The binder covers a largely helical surface on the J domain of the Arabidopsis thaliana DnaJ protein P58IPK homolog. The surface runs from a lysine-rich helix with an exposed leucine, past a loop histidine, to another helix bearing aromatic side chains.

Target sequence: DWYKILGISRTASISEIKKAYKKLALQWHPDKNVGNREEAENKFREIAAAYEILGDDDKRARFDRGE

The binder is a nanobody, numbered sequentially rather than by an antibody scheme.

Starting sequence: QVQLVESGGGLVQPGGSLRLSCAASGFTIPPSYEIAFGWFRQAPGQGLEAVAAIFVDDGDIYYADSVKGRFTISRDNSKNTLYLQMNSLRAEDTAVYYCAALFWNPENPANFYSYWGQGTLVTVSS

This is the structural model for those sequences.
């Protein structure tokens, strides 16, 4: 569930989605998290994947329809 | 040679102000990368906290909840310099403050790197 990955509501605006993505990307950047780098890299990848779908209107609509 | 050089730290009383500066030189922004240019801090025995950052692609600004309304980040692109104006300082703001540029490729998240300054100490104490 991409909304869960970004920690936002399914009714979130594009502005809220972008803001959540940037906050999480900053939080989980691997070089900020050197003591837990492998987990940070995994989280970073998940955040980017969620934003690829939810940050695009067409891809988000398809995901919301269950595609 | 990439360099980030912080200045402006010091000892200040609670309620006081400081302005941190970070002079950046020697790096190039790769075209497909996103960049957060910002201030990070670490108090003794604690992890590294993102304080404030500017996202270079659109100029969006992040602040930690603990500093909102008190700290202001700004950037002078002509001098490649980042600033942090810290007002209404509190004892809990005591930390080593680092300037950093964090890079990542959103299409290939395994591609990331960063540059960090040496840090400047801010002590808030009466």
């Amino acid at each position: 569930d991409w909304y869960k990955i970004l920690g936002i509501s399914r009714t979130a605006s594009i502005s809220e989605i972008k803001k959540a993505y940037k906050k999480l990307a900053l939080q989980w950047h691997p070089d900020k998290n050197v003591g837990n780098r492998e987990e940070a890299e995994n989280k970073f990848r998940e955040i980017a994947a969620a934003y690829e779908i939810l940050g695009d209107d067409d891809k988000r609509a398809r995901f919301d329809r269950g595609e | 040679q990439v360099q980030l050089v912080e200045s402006g730290g010091g000892l200040v009383q609670p309620g006081g102000s400081l302005r941190l500066s970070c002079a950046a030189s020697g790096f190039t922004i790769p075209p497909s990368y996103e960049i957060a240019f910002g201030w990070f801090r670490q108090a003794p025995g604690q992890g590294l906290e993102a304080v404030a950052a500017i996202f270079v692609d659109d100029g969006d600004i992040y602040y930690a909840d603990s500093v909102k309304g008190r700290f202001t980040i700004s950037r002078d692109n002509s001098k490649n310099t980042l600033y942090l104006q810290m007002n209404s300082l509190r004892a809990e703001d005591t930390a080593v403050y680092y300037c950093a540029a964090l890079f990542w490729n959103p299409e290939n998240p395994a591609n990331f790197y960063s540059y960090w300054g040496q840090g400047t100490l801010v002590t808030v104490s009466s």

None of these binders has been made or assayed; structures and outcomes alike are computed. Each variant is built on the incumbent, the best design so far, and its mutations carry forward only if it takes that place.

## Variant 1: F55E

F55, in CDR2, rests against target K22 and L26. After F55E, predicted affinity is lower. The glutamate only grazes those residues, and the binder loses its L48 backbone hydrogen bond to target K32, its A53 contact with target L26 and its D58 salt bridge to target K22. A nearby lysine apparently does not make an acid a good substitute for a nonpolar ring.

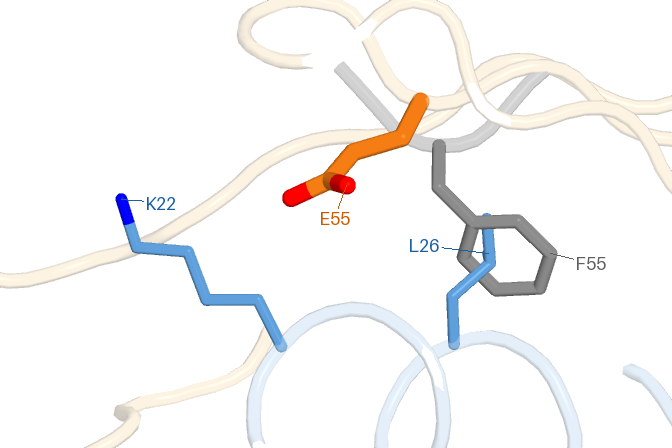
F55E beside target K22 and L26, with the old binder laid onto the new pose (old side chain gray, new orange, target blue). The close-ups each come from a single predicted structure, whose polar contacts are dashed; the text goes by what most predictions agree on, which may be fewer bonds.

## Variant 2: D58L, L102D

D58 forms a salt bridge with target K22, while L102, in CDR3, lies against target H29. For this variant, we'd expect binding far weaker than the incumbent's. No reliable bound arrangement emerges. Removing a charge pair or burying a carboxylate could each be costly.

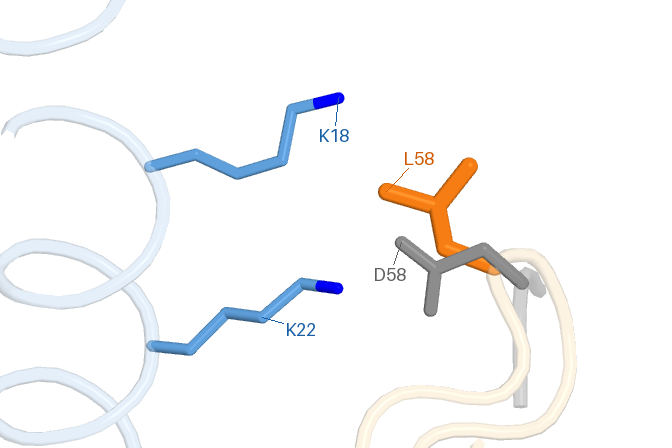
D58L near target K18 and K22, overlaid on the earlier pose.

## Variant 3: E34L, F112G

E34, in CDR1, has no steady partner, whereas F112, in CDR3, touches target H29, P30, D31, R37 and E41. In this variant, modelled recognition of the target is poorer. L34 also lacks a partner, and G112 scarcely reaches the target. Binder I35 and W104 pick up contacts, but W104 loses its hydrogen bond to target Y21. The missing ring is the likelier cause, although it is not isolated.

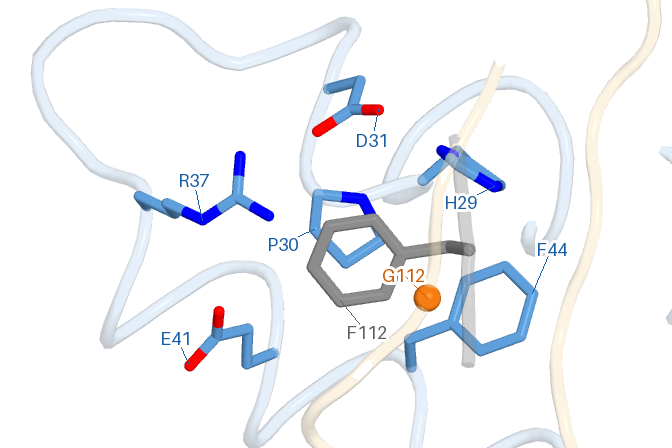
F112G with target H29, P30, D31, R37, E41 and F44.

## Variant 4: S32G, P106V

S32, in CDR1, makes no lasting contact, and P106, in CDR3, skims target Y21 and A48. Together, the mutations are predicted to enhance affinity, and both enter the incumbent. V106 packs against target Y21 and Y51, while G32 stays unengaged. A branched nonpolar side chain plausibly suits these rings, though glycine may help by changing the loop.

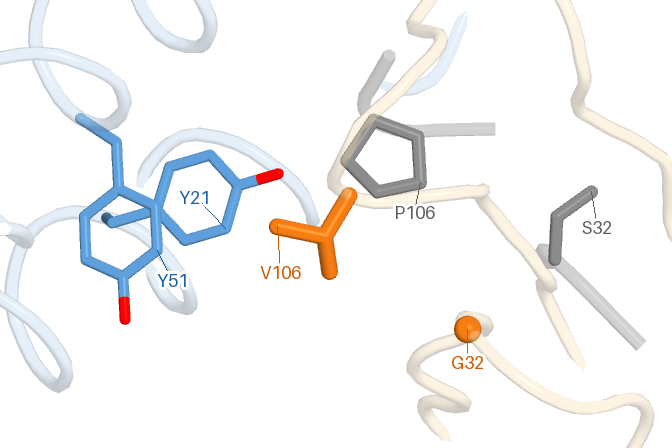
P106V and S32G, with target Y21 and Y51.

## Variant 5: E34K, F112V, S114H

E34 now grazes target K18 and K22, F112 meets target H29, P30, E41 and F44, and S114, in CDR3, hydrogen-bonds to target D31 through backbone and side chain. When these mutations are introduced, computed binding is greatly weakened. The binder cannot be placed confidently. Repulsion between lysines, lost ring packing and crowding at target D31 are all possible causes.

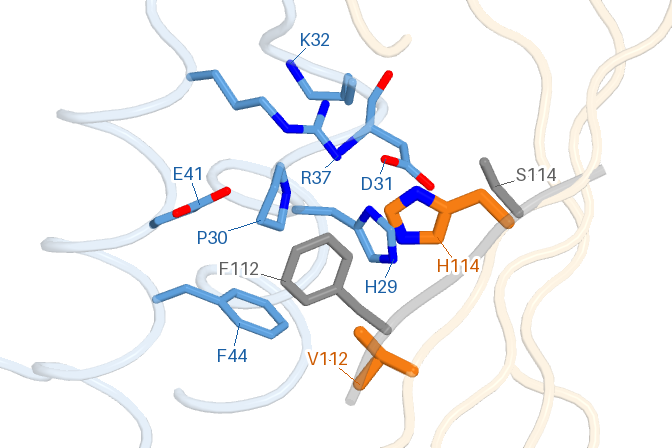
F112V and S114H near target H29, P30, D31 and E41, overlaid on the earlier pose.

## Variant 6: D60Q, L102Q, W104Y

D60, in CDR2, brushes target K19 and K22, and L102 contacts target H29. W104, in CDR3, hydrogen-bonds to target Y21 and packs against target A25, H29 and F44. After these mutations, predicted affinity is far lower, with no dependable pose. Tyrosine may underfill the tryptophan's space, but either glutamine could share the blame.

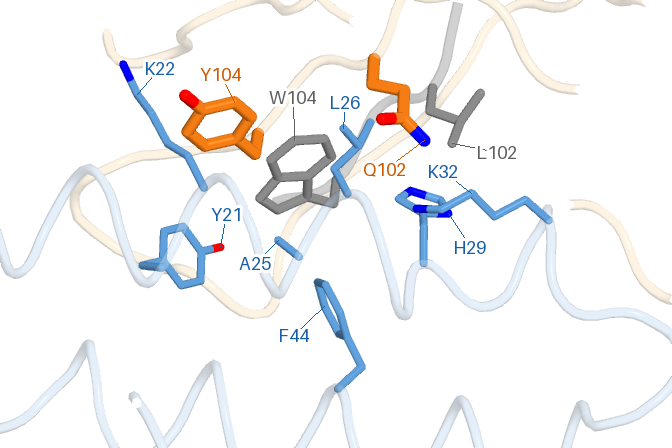
W104Y and L102Q with target Y21, A25, L26, H29 and F44.

## Variant 7: A36R

A36, in CDR1, lightly touches target L26. For A36R, we'd expect much weaker binding than the incumbent's. No convincing complex forms in the model. A long, charged side chain probably fits poorly beside this leucine on an already positive helix.

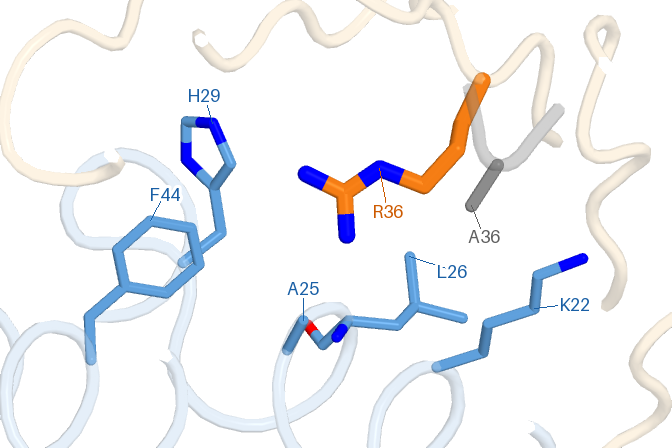
A36R with target K22, A25, L26, H29 and F44.

## Variant 8: F112Y

F112 sits against target H29, P30, E41 and F44. In the F112Y variant, predicted recognition is better, making it the incumbent. Tyrosine packs against target H29, P30 and D31 and hydrogen-bonds to target R37 and E41. The added hydroxyl likely satisfies the charged rim of this patch while the ring preserves packing.

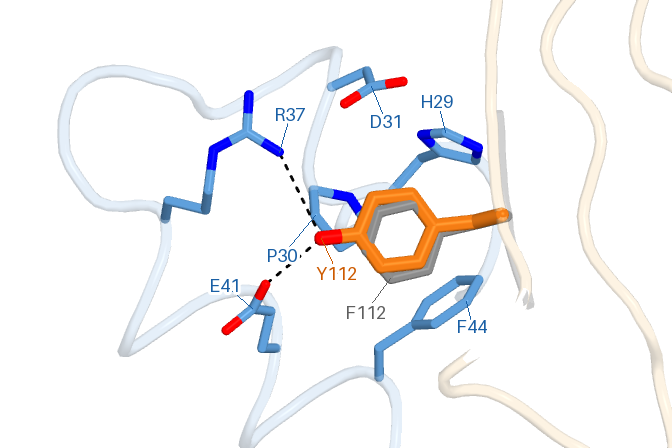
F112Y with target H29, P30, D31, R37, E41 and F44.

## Variant 9: P109N, Y112K

P109, in CDR3, lies on target F44, R45 and A48, and Y112 makes the contacts just described. In the modelled complex, this pair reduces affinity. N109 still meets target F44 and A48, and K112 forms a salt bridge with target E41, but binder L48, W104 and V106 lose interactions. The charge pair seemingly cannot offset losing the aromatic ring, proline's rigidity, or both.

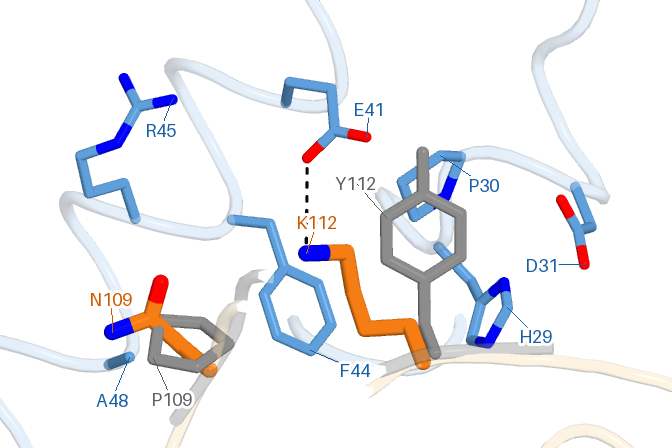
Y112K and P109N with target P30, E41, F44, R45 and A48.

## Variant 10: A53I

A53, in CDR2, only just reaches target L26. When A53I is introduced, predicted binding is sharply weakened. The pose shifts, with I53 against target K23. Binder E34 and D58 find new salt bridges, but framework residues F40, L48 and A50 lose contacts with target K32 or L26. The extra bulk probably pushes the binder out of its seat.

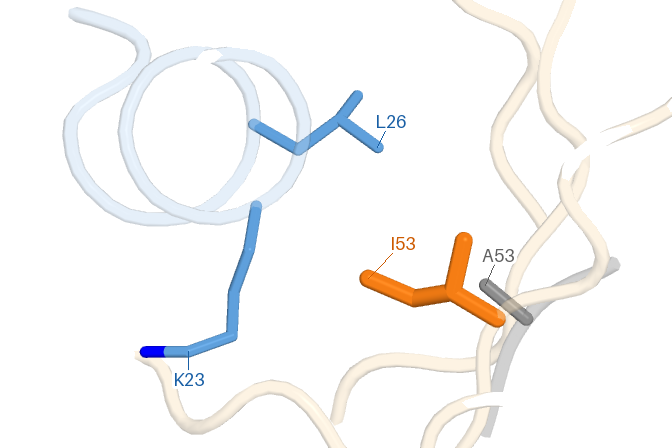
A53I with target K23 and L26, the old binder laid onto the new pose.

## Variant 11: V106S, P109Q, S114Y

V106 touches target Y21 and Y51, P109 covers target F44, R45 and A48, and S114 hydrogen-bonds to target D31. After these mutations, computed affinity is much lower, and the binder's placement is uncertain. Polar replacements may suit the aromatic surface poorly, and tyrosine may be too large for serine's role.

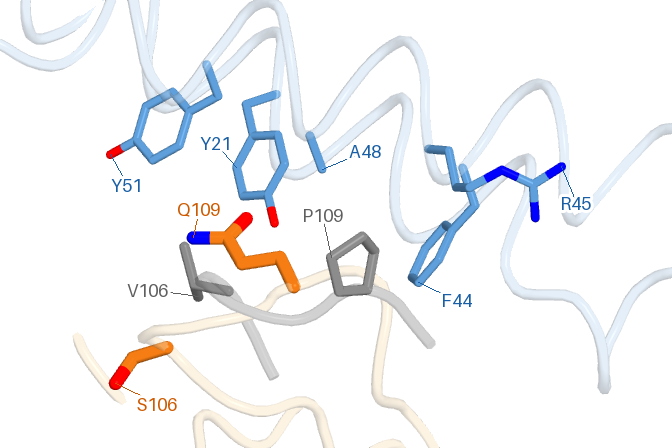
P109Q and V106S near target Y21, F44, A48 and Y51, overlaid on the earlier pose.

## Variant 12: E34L, L102T

E34 skims target K18, and L102 leans on target H29. Here we'd expect weaker binding than the incumbent's. L34 packs against target Y21 and K22, and T102 retains the histidine contact. However, binder W104 loses its hydrogen bond to target Y21, and binder V106 leaves both tyrosines. The new leucine may compete with CDR3, or the threonine may support that loop less well.

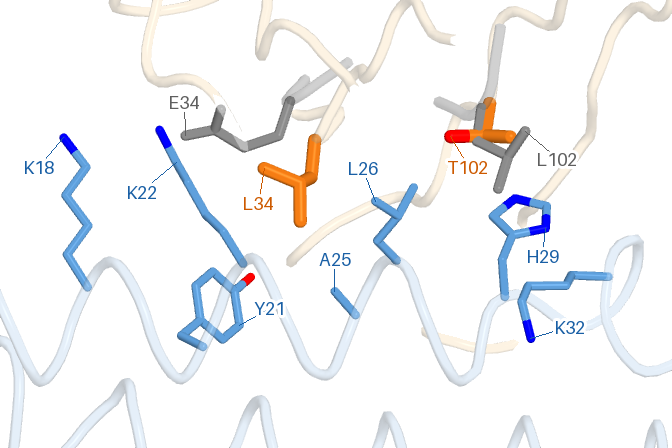
L102T and E34L with target K18, Y21, K22 and H29.

## Variant 13: F55M, L102S, F103S

F55 contacts target K22 and L26. L102 packs against target H29, to which the F103 backbone hydrogen-bonds. In this variant, predicted recognition is far poorer, without a trustworthy pose. The serines may leave CDR3 poorly supported, and methionine's contribution cannot be separated.

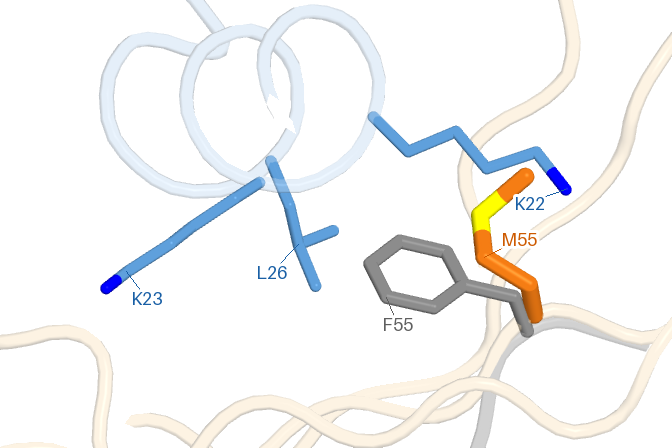
F55M with target K22, K23 and L26.

## Variant 14: A36P, D57N, N105S

A36 grazes target L26, D57 in CDR2 forms salt bridges with target K18 and K22, and N105 in CDR3 has no steady partner. This combination is predicted to enhance affinity and becomes the incumbent.

P36 packs against target L26, while N57 and S105 make no stable contact. Binder D58 takes up a salt bridge to target K18, and binder E34 and D60 settle against target K22, although binder F55, V106 and P109 shed some packing. Compact proline may fill space beside the leucine, but no single mutation can be credited.

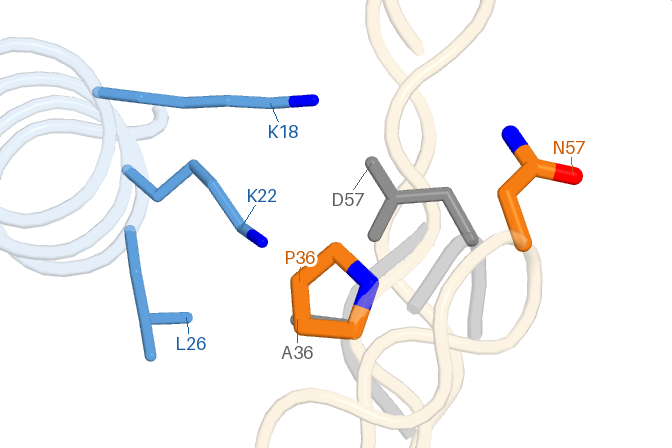
D57N and A36P with target K18, K22 and L26.

## Variant 15: L102R

L102 still rests on target H29. When L102R is introduced, modelled binding is greatly weakened. Arginine keeps that contact and hydrogen-bonds to the backbone of target L26, H29 and D31. Meanwhile, target K32 loses binder F40 and L48 and meets binder W116 instead. The new bonds probably fail to repay burying a charge and disturbing the framework contacts.

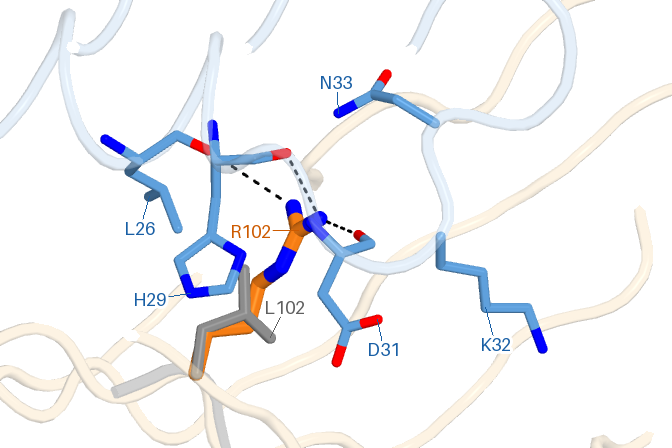
L102R with target L26, H29, D31 and K32.

## Variant 16: P36Y, F55Q, Y112I

P36 touches target L26, and F55 touches target K22. Y112 covers target H29, P30, D31 and F44 and hydrogen-bonds to target E41. After these mutations, predicted affinity is far lower. Y36 packs against target K22 and L26 and bonds to the lysine's backbone, and Q55 keeps its contact. I112 cannot make tyrosine's hydrogen bond, and binder E34, D58 and D60 lose lysine contacts. Crowding at position 36 and the lost rings may all contribute.

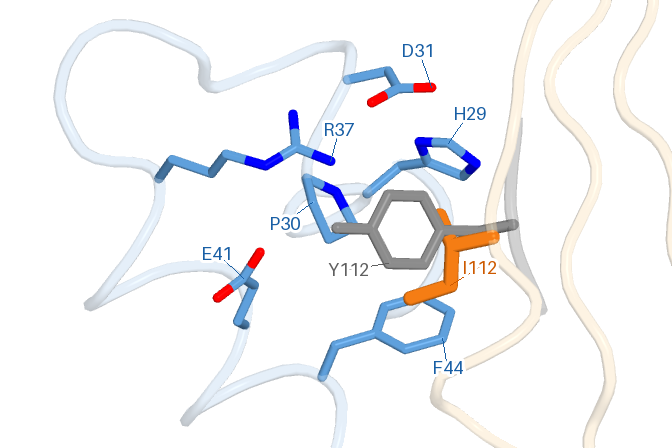
Y112I with target H29, P30, D31, E41 and F44.

## What the predictions favor

The best design is variant 14, predicted to bind far better than the start. It carries S32G, A36P, D57N, N105S, P106V and F112Y.

Final sequence: QVQLVESGGGLVQPGGSLRLSCAASGFTIPPGYEIPFGWFRQAPGQGLEAVAAIFVNDGDIYYADSVKGRFTISRDNSKNTLYLQMNSLRAEDTAVYYCAALFWSVENPANYYSYWGQGTLVTVSS

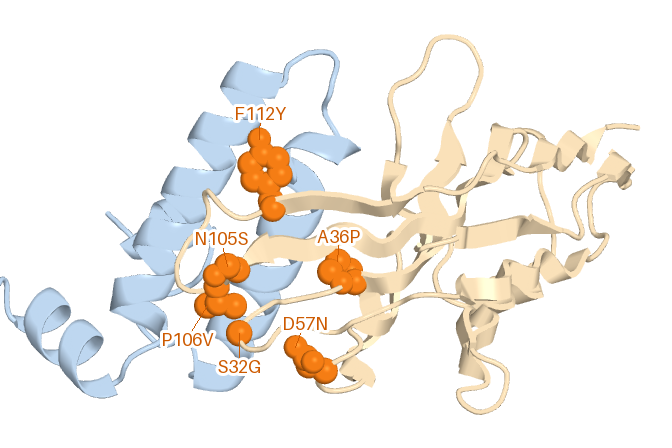
The final complex, with the target pale blue, the binder pale orange and side chains that differ from the start as orange spheres.

The predictions favor a nonpolar, aromatic CDR3: L102 against target H29, W104 among target Y21, H29 and F44, V106 on target Y51, and P109 on target F44 and A48. Tyrosine at 112, combining packing with a hydrogen bond to target E41, is the only gain isolated to one mutation. The binder's F103 backbone and small, polar S114 supply hydrogen bonds to target H29 and D31, respectively.

Along the lysine-rich helix, they favor compact residues at binder positions 36 and 53, a ring at 55, and acids at 58 and 60 facing the lysines. Binder F40, L48, A50 and Y62, never varied here, complete the cover of target K23, L26 and K32.

They disfavor arginine at binder positions 36 or 102, glutamate at 55 and added bulk at 53. Less certainly, because other mutations came along, they disfavor removing the ring at 112. A new salt bridge or hydrogen bond appears to be a poor trade when it displaces the surrounding packing.